Biochemist: The target is a lipoprotein from Erwiniaceae, possibly just one domain of it: MKKIMLLFLLILASCGSGDKLQFNLPGDANITLNSICINAKSGEILSYYLLSSSVNQYKKPLSMEDDIQKFYPNMCVFSRFEKNESYTLIYILDQKKYRVEFRVDHEGNIIKKFR

The starting binder is a nanobody, numbered sequentially along its chain: DVQLVESGGGLVQAGGSLRLSCAASGFKLSIFTMYWGRQAPGKGREWVSGIDLLEGRTAYASSVKGRFTISRDNAKNTLYLQMNNLKPEDTALYYCVKSLELSPDSGDIDDPDNYWGQGTQVTVSS

A model of the two together, with the target as the first chain:
């Protein structure tokens, strides 16, 4: 019984992590109500980003660019961030997949999620 | 330039199998939701299957679930549809579709943001 439960837990952990594991590295960005700007080291290349939001129930990206080559400090995504909405930015920097999550509260404060 | 080139269609008897391929160029399949769609003669376009930008989630129309399997090979930038136990009602022109949707099961095949290939014909004889 103990070995069967352990094997079951390993299977569940493997099955439940697919989409979140793809952009799991904690991102590093500066957020204003009009922009999210990715922080990077000299020489790092931004090749992809996708910004999604509860504004449209996460149905489609608010903004995205693929197959790009941007260097710091040219790594800002400009968007108007609305009160009482949540946002997710995923991006690829030097082949690594990062995620930044934040929300804007009813007063217009930006609340980052650190997980 | 974005291009989607479908292949692998043909004539097959009911109960048979076919594997469709879609070679993509001008973008990376791995970062878009991709669909297979089809259009039977005299009918509208129908969503068949989807795979999200992460290979962990797939979705199927009820008419094909259990018989068709969508997959992709990111190294070859190619999308696949394995079609088993084919039926005459599966006869259609099959299309690879690039979507901006973030879910594989939206089913909005007429979305103006979709990019369609030219299609490959599948004909299932009874």
């Amino acid at each position: 019984m103990k070995k069967i439960m352990l094997l079951f837990l390993l299977i569940l952990a493997s099955c439940g992590s697919g989409d979140k594991l793809q952009f799991n590295l904690p991102g590093d960005a500066n957020i204003t109500l009009n922009s999210i700007c990715i922080n990077a080291k000299s020489g790092e290349i931004l090749s992809y980003y996708l910004l999604s939001s509860s504004v449209n129930q996460y149905k489609k990206p608010l903004s995205m660019e693929d197959d790009i080559q941007k260097f710091y400090p040219n790594m800002c995504v400009f968007s108007r961030f609305e009160k009482n909405e949540s946002y997710t930015l995923i991006y690829i920097l030097d082949q690594k997949k990062y995620r930044v999550e934040f929300r804007v509260d009813h007063e217009g404060n930006i609340i980052k999620k650190f997980r | 330039d974005v291009q989607l080139v479908e292949s692998g269609g043909g004539l097959v008897q009911a109960g048979g199998s076919l594997r469709l391929s879609c070679a993509a160029s001008g973008f990376k399949l791995s970062i878009f939701t991709m669909y297979w769609g089809r259009q039977a003669p005299g009918k509208g376009r129908e969503w068949v299957s989807g795979i999200d930008l992460l290979e962990g989630r797939t979705a199927y129309a009820s008419s094909v679930k259990g018989r068709f399997t969508i997959s992709r090979d990111n190294a070859k930038n190619t999308l696949y549809l394995q079609m088993n136990n084919l039926k005459p009602e599966d006869t259609a022109l099959y299309y690879c579709v690039k979507s901006l949707e973030l879910s594989p099961d939206s089913g909005d095949i007429d979305d103006p943001d979709n990019y369609w290939g030219q299609g490959t014909q599948v004909t299932v004889s009874s």

Where does it sit?

Structural biologist: Across target strands bearing Y48, L50, M64 and D66, and a loop bearing K59, K60 and P61. All structures and binding effects here are predictions, plausible estimates rather than measurements.

Biochemist: What does E101S+L102K in the binder's CDR3 do?

Structural biologist: Predicted binding is much weaker. Originally, binder E101 rests against target K59, while L102 nestles among target L50, K59, K60 and P61 and forms a backbone hydrogen bond with K59. The mutant cannot be placed reliably. Losing an acid and adding a lysine beside target lysines probably works against it.

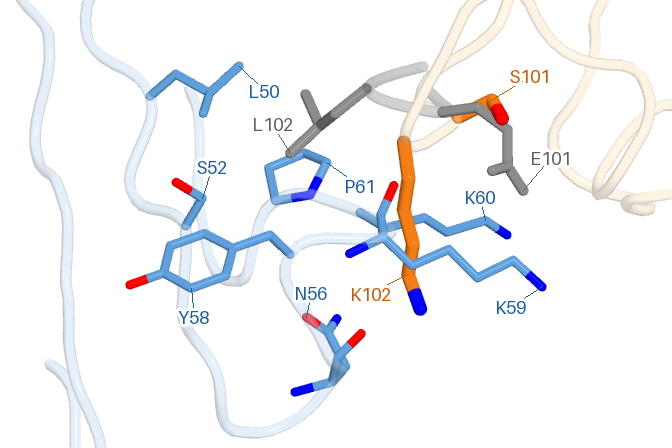
E101S+L102K on the earlier pose near target L50, K59 and K60, with old side chains gray, new ones orange and target residues blue. Throughout, dashed lines are the polar contacts of just the one model drawn; the text counts only contacts that most of the models share.

Biochemist: And I31K in CDR1, as part of I31K+L102Y?

Structural biologist: The modelled interaction gets far weaker, with no trustworthy pose. Binder I31 normally lies against target Y48 and D66. Lysine may suit that aromatic neighbour poorly, or tyrosine may be too bulky for the leucine's niche.

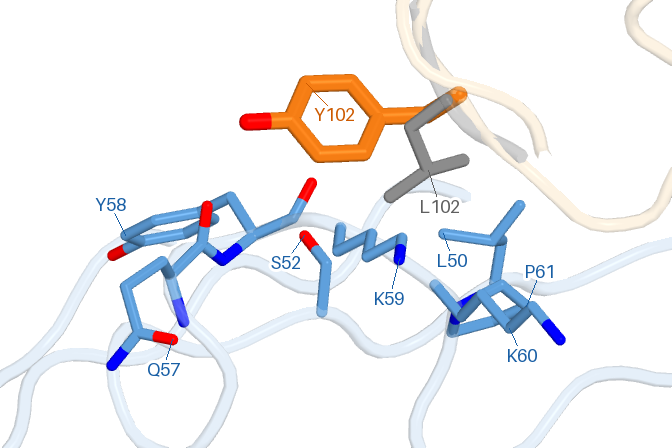
L102Y, laid onto the earlier pose, beside target L50, K59, K60 and P61.

Biochemist: What about F32L+L100F, in CDR1 and CDR3?

Structural biologist: Predicted binding is weaker. Binder F32 leans on target M64, while L100 only grazes M64 and the lysine loop. The mutant's placement is uncertain, but a smaller residue at 32 might cover the methionine less well.

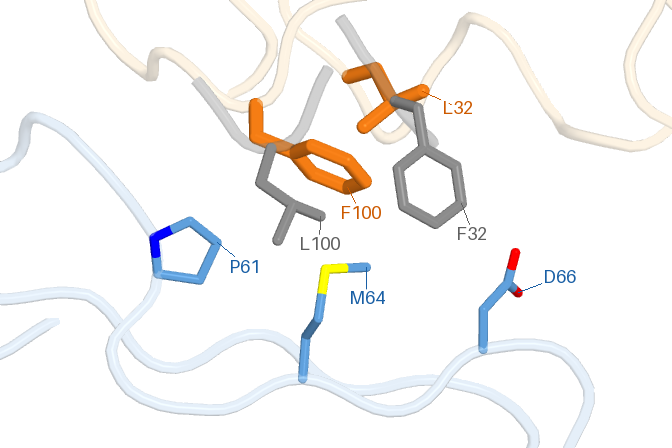
F32L+L100F near target P61, M64 and D66.

Biochemist: How does I31Y+L100F fare?

Structural biologist: The modelled interaction gets stronger, and this becomes the working design. Binder Y31 still touches target Y48, adds a backbone hydrogen bond to it, and contacts I92 instead of D66. Binder F100 now settles against target M64. Both rings plausibly bury more nonpolar surface, so neither gets sole credit.

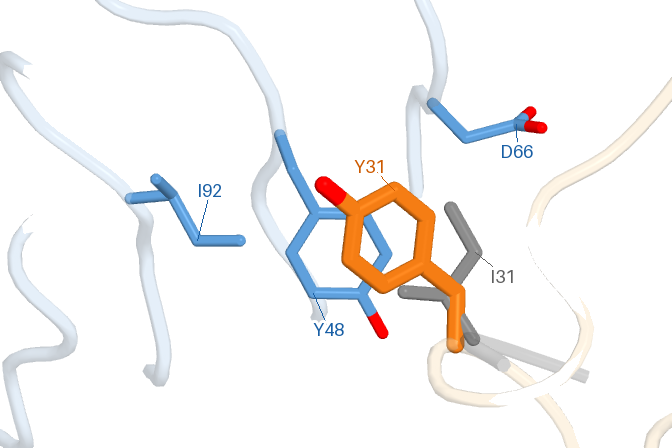
I31Y beside target Y48, D66 and I92.

Biochemist: From there, what does L53I+L54F+F100Q do in CDR2 and CDR3?

Structural biologist: Predicted binding is stronger, so all three swaps enter the working design. The pose shifts, and binder 53 goes from glancing contacts to resting on target D19. Binder 54 exchanges target I90 and a backbone hydrogen bond with Q22 for F23, Y48, I92 and K97, a largely hydrophobic patch that should suit a ring.

That may outweigh the losses. Binder Q100 only skims target M64 and the lysine loop, Y31 loses its I92 contact and Y48 hydrogen bond, and E55 leaves target L21.

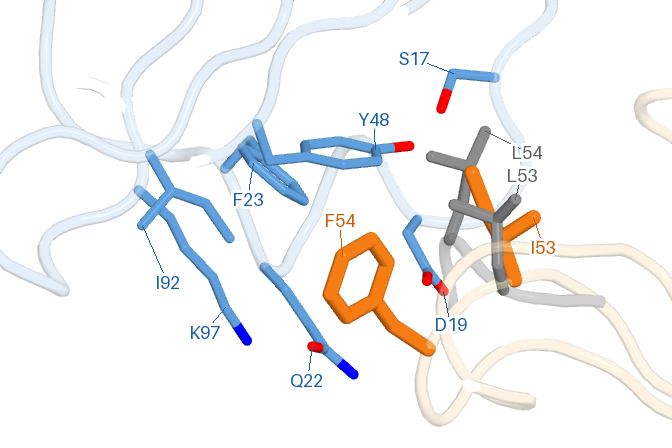
L53I+L54F near target D19, F23, Y48 and I92, with the old binder laid onto the new pose.

Biochemist: What of K28Y+G56K, in CDR1 and CDR2?

Structural biologist: Predicted binding is far weaker, and no dependable pose emerges. Beforehand, binder K28 merely brushes target D67, and G56 brushes D19 and Q22, so lost contacts explain little. Glycine may permit a turn that larger residues disturb.

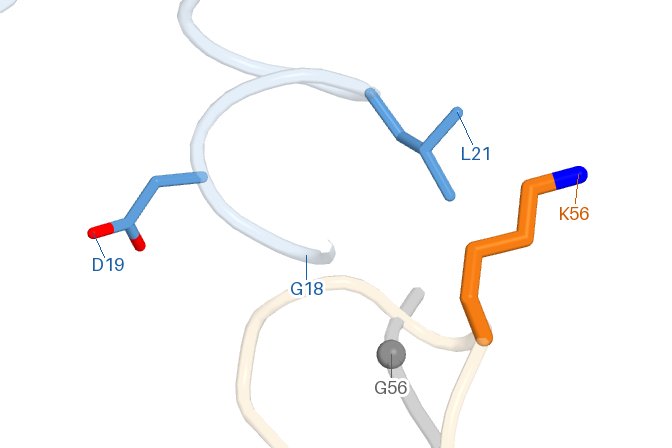
G56K beside target G18, D19 and L21.

Biochemist: And F32L+E55M+D113P, with a swap in each CDR?

Structural biologist: The modelled interaction gets much weaker. In the working design, F32 covers target M64 and D66, E55 hardly reaches the target, and D113 forms a salt bridge with target K60. The mutant has no reliable pose, but proline cannot make that bridge and may distort CDR3, while leucine offers less surface than phenylalanine.

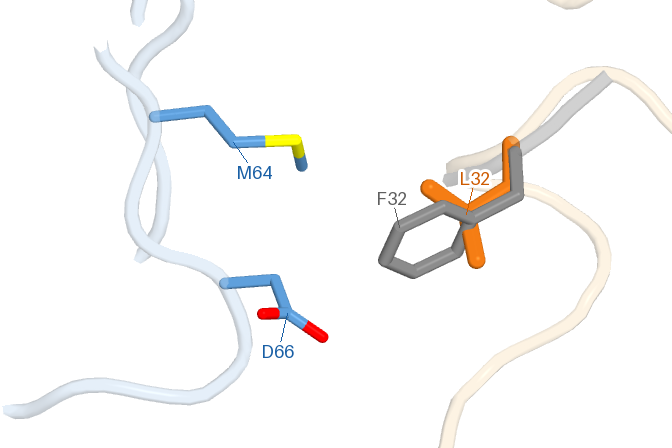
F32L, laid onto the earlier pose, near target M64 and D66.

Biochemist: What happens with F54L+E55I+G56R, all in CDR2?

Structural biologist: Predicted binding comes out much weaker. The pose shifts, and binder 54 leaves its aromatic patch for target I90. Positions 55 and 56 stay peripheral: I55 finds no steady partner and R56 just grazes target S17. Binder Y31 regains target I92, apparently too little to compensate.

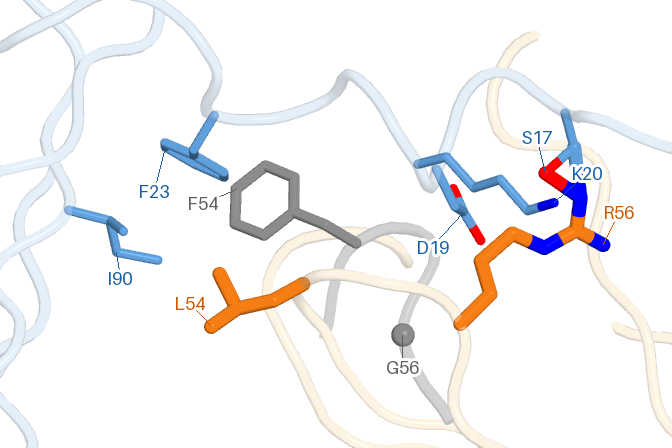
F54L+G56R near target S17, F23 and I90, with the old binder laid onto the new pose.

Biochemist: How about Y31D+L102V?

Structural biologist: The modelled interaction is far weaker, leaving the pose unresolved. Aspartate replaces the ring lying on target Y48 and D66, and could repel D66. Valine is hydrophobic but shorter than leucine, so it may fail to span target L50 and the lysine loop.

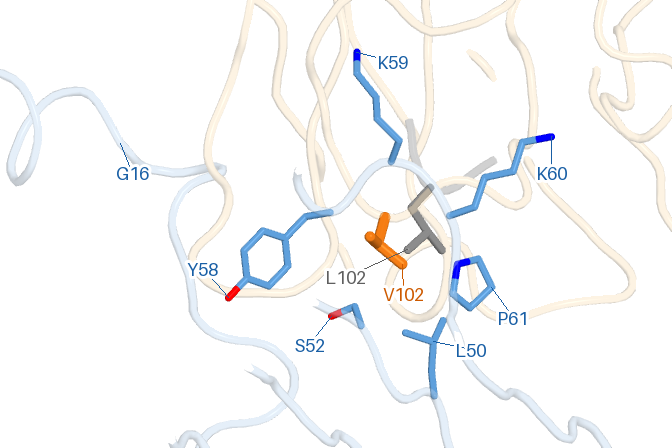
L102V among target L50, K59, K60 and P61.

Biochemist: And F54P+E55T?

Structural biologist: It gives much weaker predicted binding, with no credible placement. Proline removes the ring contacting target F23, Y48, I92 and K97, and restricts the backbone. Binder E55 has only faint contacts to lose, though its swap may contribute.

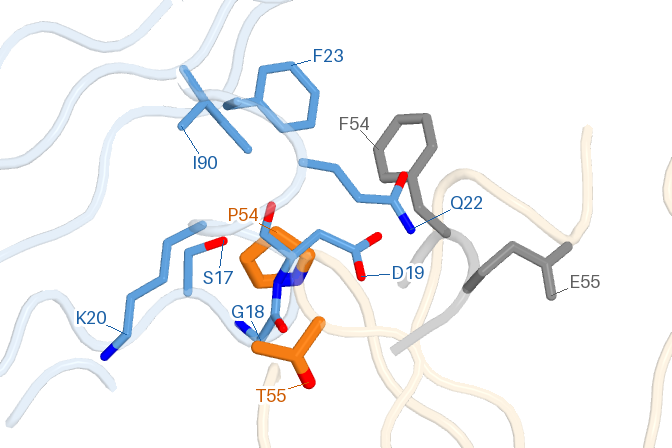
F54P+E55T, laid onto the earlier pose, near target D19, Q22, F23 and I90.

Biochemist: What does Y31L+L102D give?

Structural biologist: A far weaker modelled interaction, whose geometry is uncertain. Binder 31 loses its ring against target Y48. Aspartate at 102 might seem to complement target K59 and K60, but the leucine also touches L50 and P61, suggesting a nonpolar niche where charge is costly.

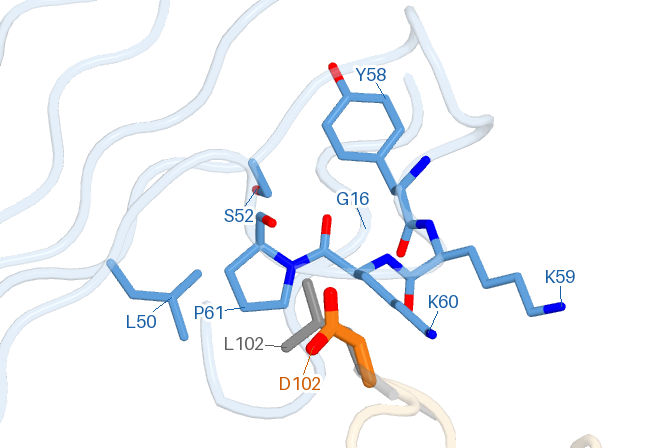
L102D, laid onto the earlier pose, among target L50, K59, K60 and P61.

Biochemist: What about I53Y+F54E+L102Q?

Structural biologist: Predicted binding is much weaker here too. The residue against target D19 grows, while the hydrophobic side chains facing target F23 and L50 turn polar. Without a reliable new pose, I can only infer that losing nonpolar contact in both loops hurts.

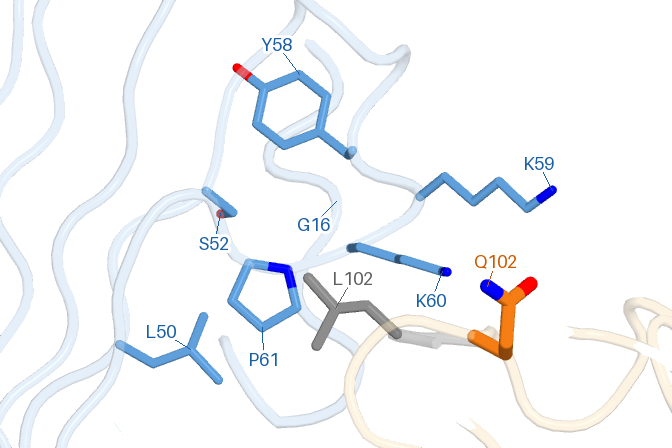
L102Q, laid onto the earlier pose, beside target L50, K59 and P61.

Biochemist: And F54Y+G56L?

Structural biologist: The modelled interaction gets far weaker. In a shifted pose, binder Y54 meets target I90 instead of the aromatic patch, and L56 only brushes L21. Binder Y31 loses target D66 but recovers I92 and the Y48 hydrogen bond, and L102 adds target Y58. These mixed changes don't explain so large a drop; losing the glycine might.

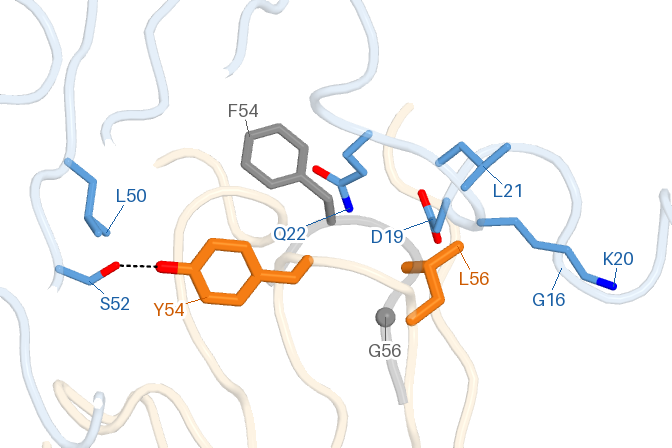
F54Y+G56L near target D19, L21, Q22 and L50, with the old binder laid onto the new pose.

Biochemist: How does Y31H+F54L fare?

Structural biologist: Predicted binding is stronger, making this the working design. Where tyrosine simply rests on target Y48 and D66, H31 contacts Y48 and I92, makes a backbone hydrogen bond to Y48, and hydrogen bonds to D66. A compact polar ring seems to suit these mixed surroundings.

The pose shifts, and binder L54 trades the aromatic patch for target I90 and a backbone hydrogen bond to R99. Binder I51 reaches target D19, and E55 forms a salt bridge with R99, though it also approaches the target's like-charged E101. The binder's own E101 and D113 lose their bridges to target K59 and K60. Since F54L also appears in a much weaker mutant, its companion swaps seem to matter.

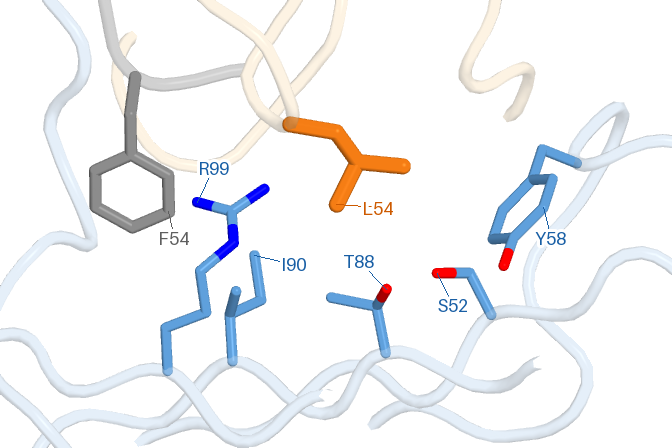
F54L near target T88, I90 and R99, with the old binder laid onto the new pose.

Biochemist: What about H31I+T58P, in CDR1 and CDR2?

Structural biologist: The modelled interaction gets much weaker. Binder I31 touches target Y48 and D66 but lacks histidine's hydrogen bonds and I92 contact. Proline at 58 loses threonine's contact with target G18. Binder I51 also leaves target D19, and E55 loses its R99 bridge, so either swap could be responsible.

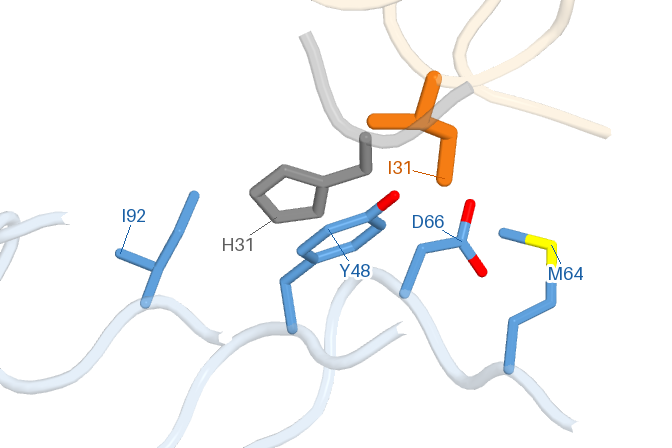
H31I beside target Y48, M64, D66 and I92.

Biochemist: Which design comes out best overall?

Structural biologist: The one carrying I31H+L53I+L100Q relative to the start, with leucine restored at 54: DVQLVESGGGLVQAGGSLRLSCAASGFKLSHFTMYWGRQAPGKGREWVSGIDILEGRTAYASSVKGRFTISRDNAKNTLYLQMNNLKPEDTALYYCVKSQELSPDSGDIDDPDNYWGQGTQVTVSS

Its predicted binding is far stronger than the starting nanobody's, and the interface is modelled with moderate confidence.

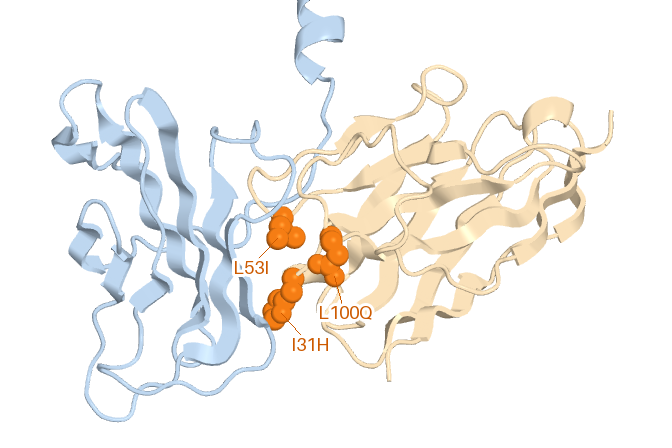
The whole final complex, with the target pale blue, the binder pale orange and side chains that differ from the start as orange spheres.

Biochemist: So what does this target want from a binder?

Structural biologist: The predictions favor hydrophobic anchors bordered by polar partners. In CDR1, that means a ring capable of hydrogen bonding at 31, preferably histidine, against target Y48, D66 and I92, with F32 over M64. In CDR3, they favor L102 between target L50 and the Y58 to P61 loop, with acidic D111 pairing with K60.

In CDR2, they favor leucine or phenylalanine at 54, depending on the pose, acidic E55 toward target R99 and R115, and G56, whose backbone hydrogen bonds with target D19 in the best design. Framework R72 and N74 add polar contacts with target D19 and Q22.

They disfavor mutants that replace L102 or G56, shrink F32, put lysine or aspartate at 31, or introduce proline into these loops. Because the swaps come in combinations, each of these single-position lessons remains an inference.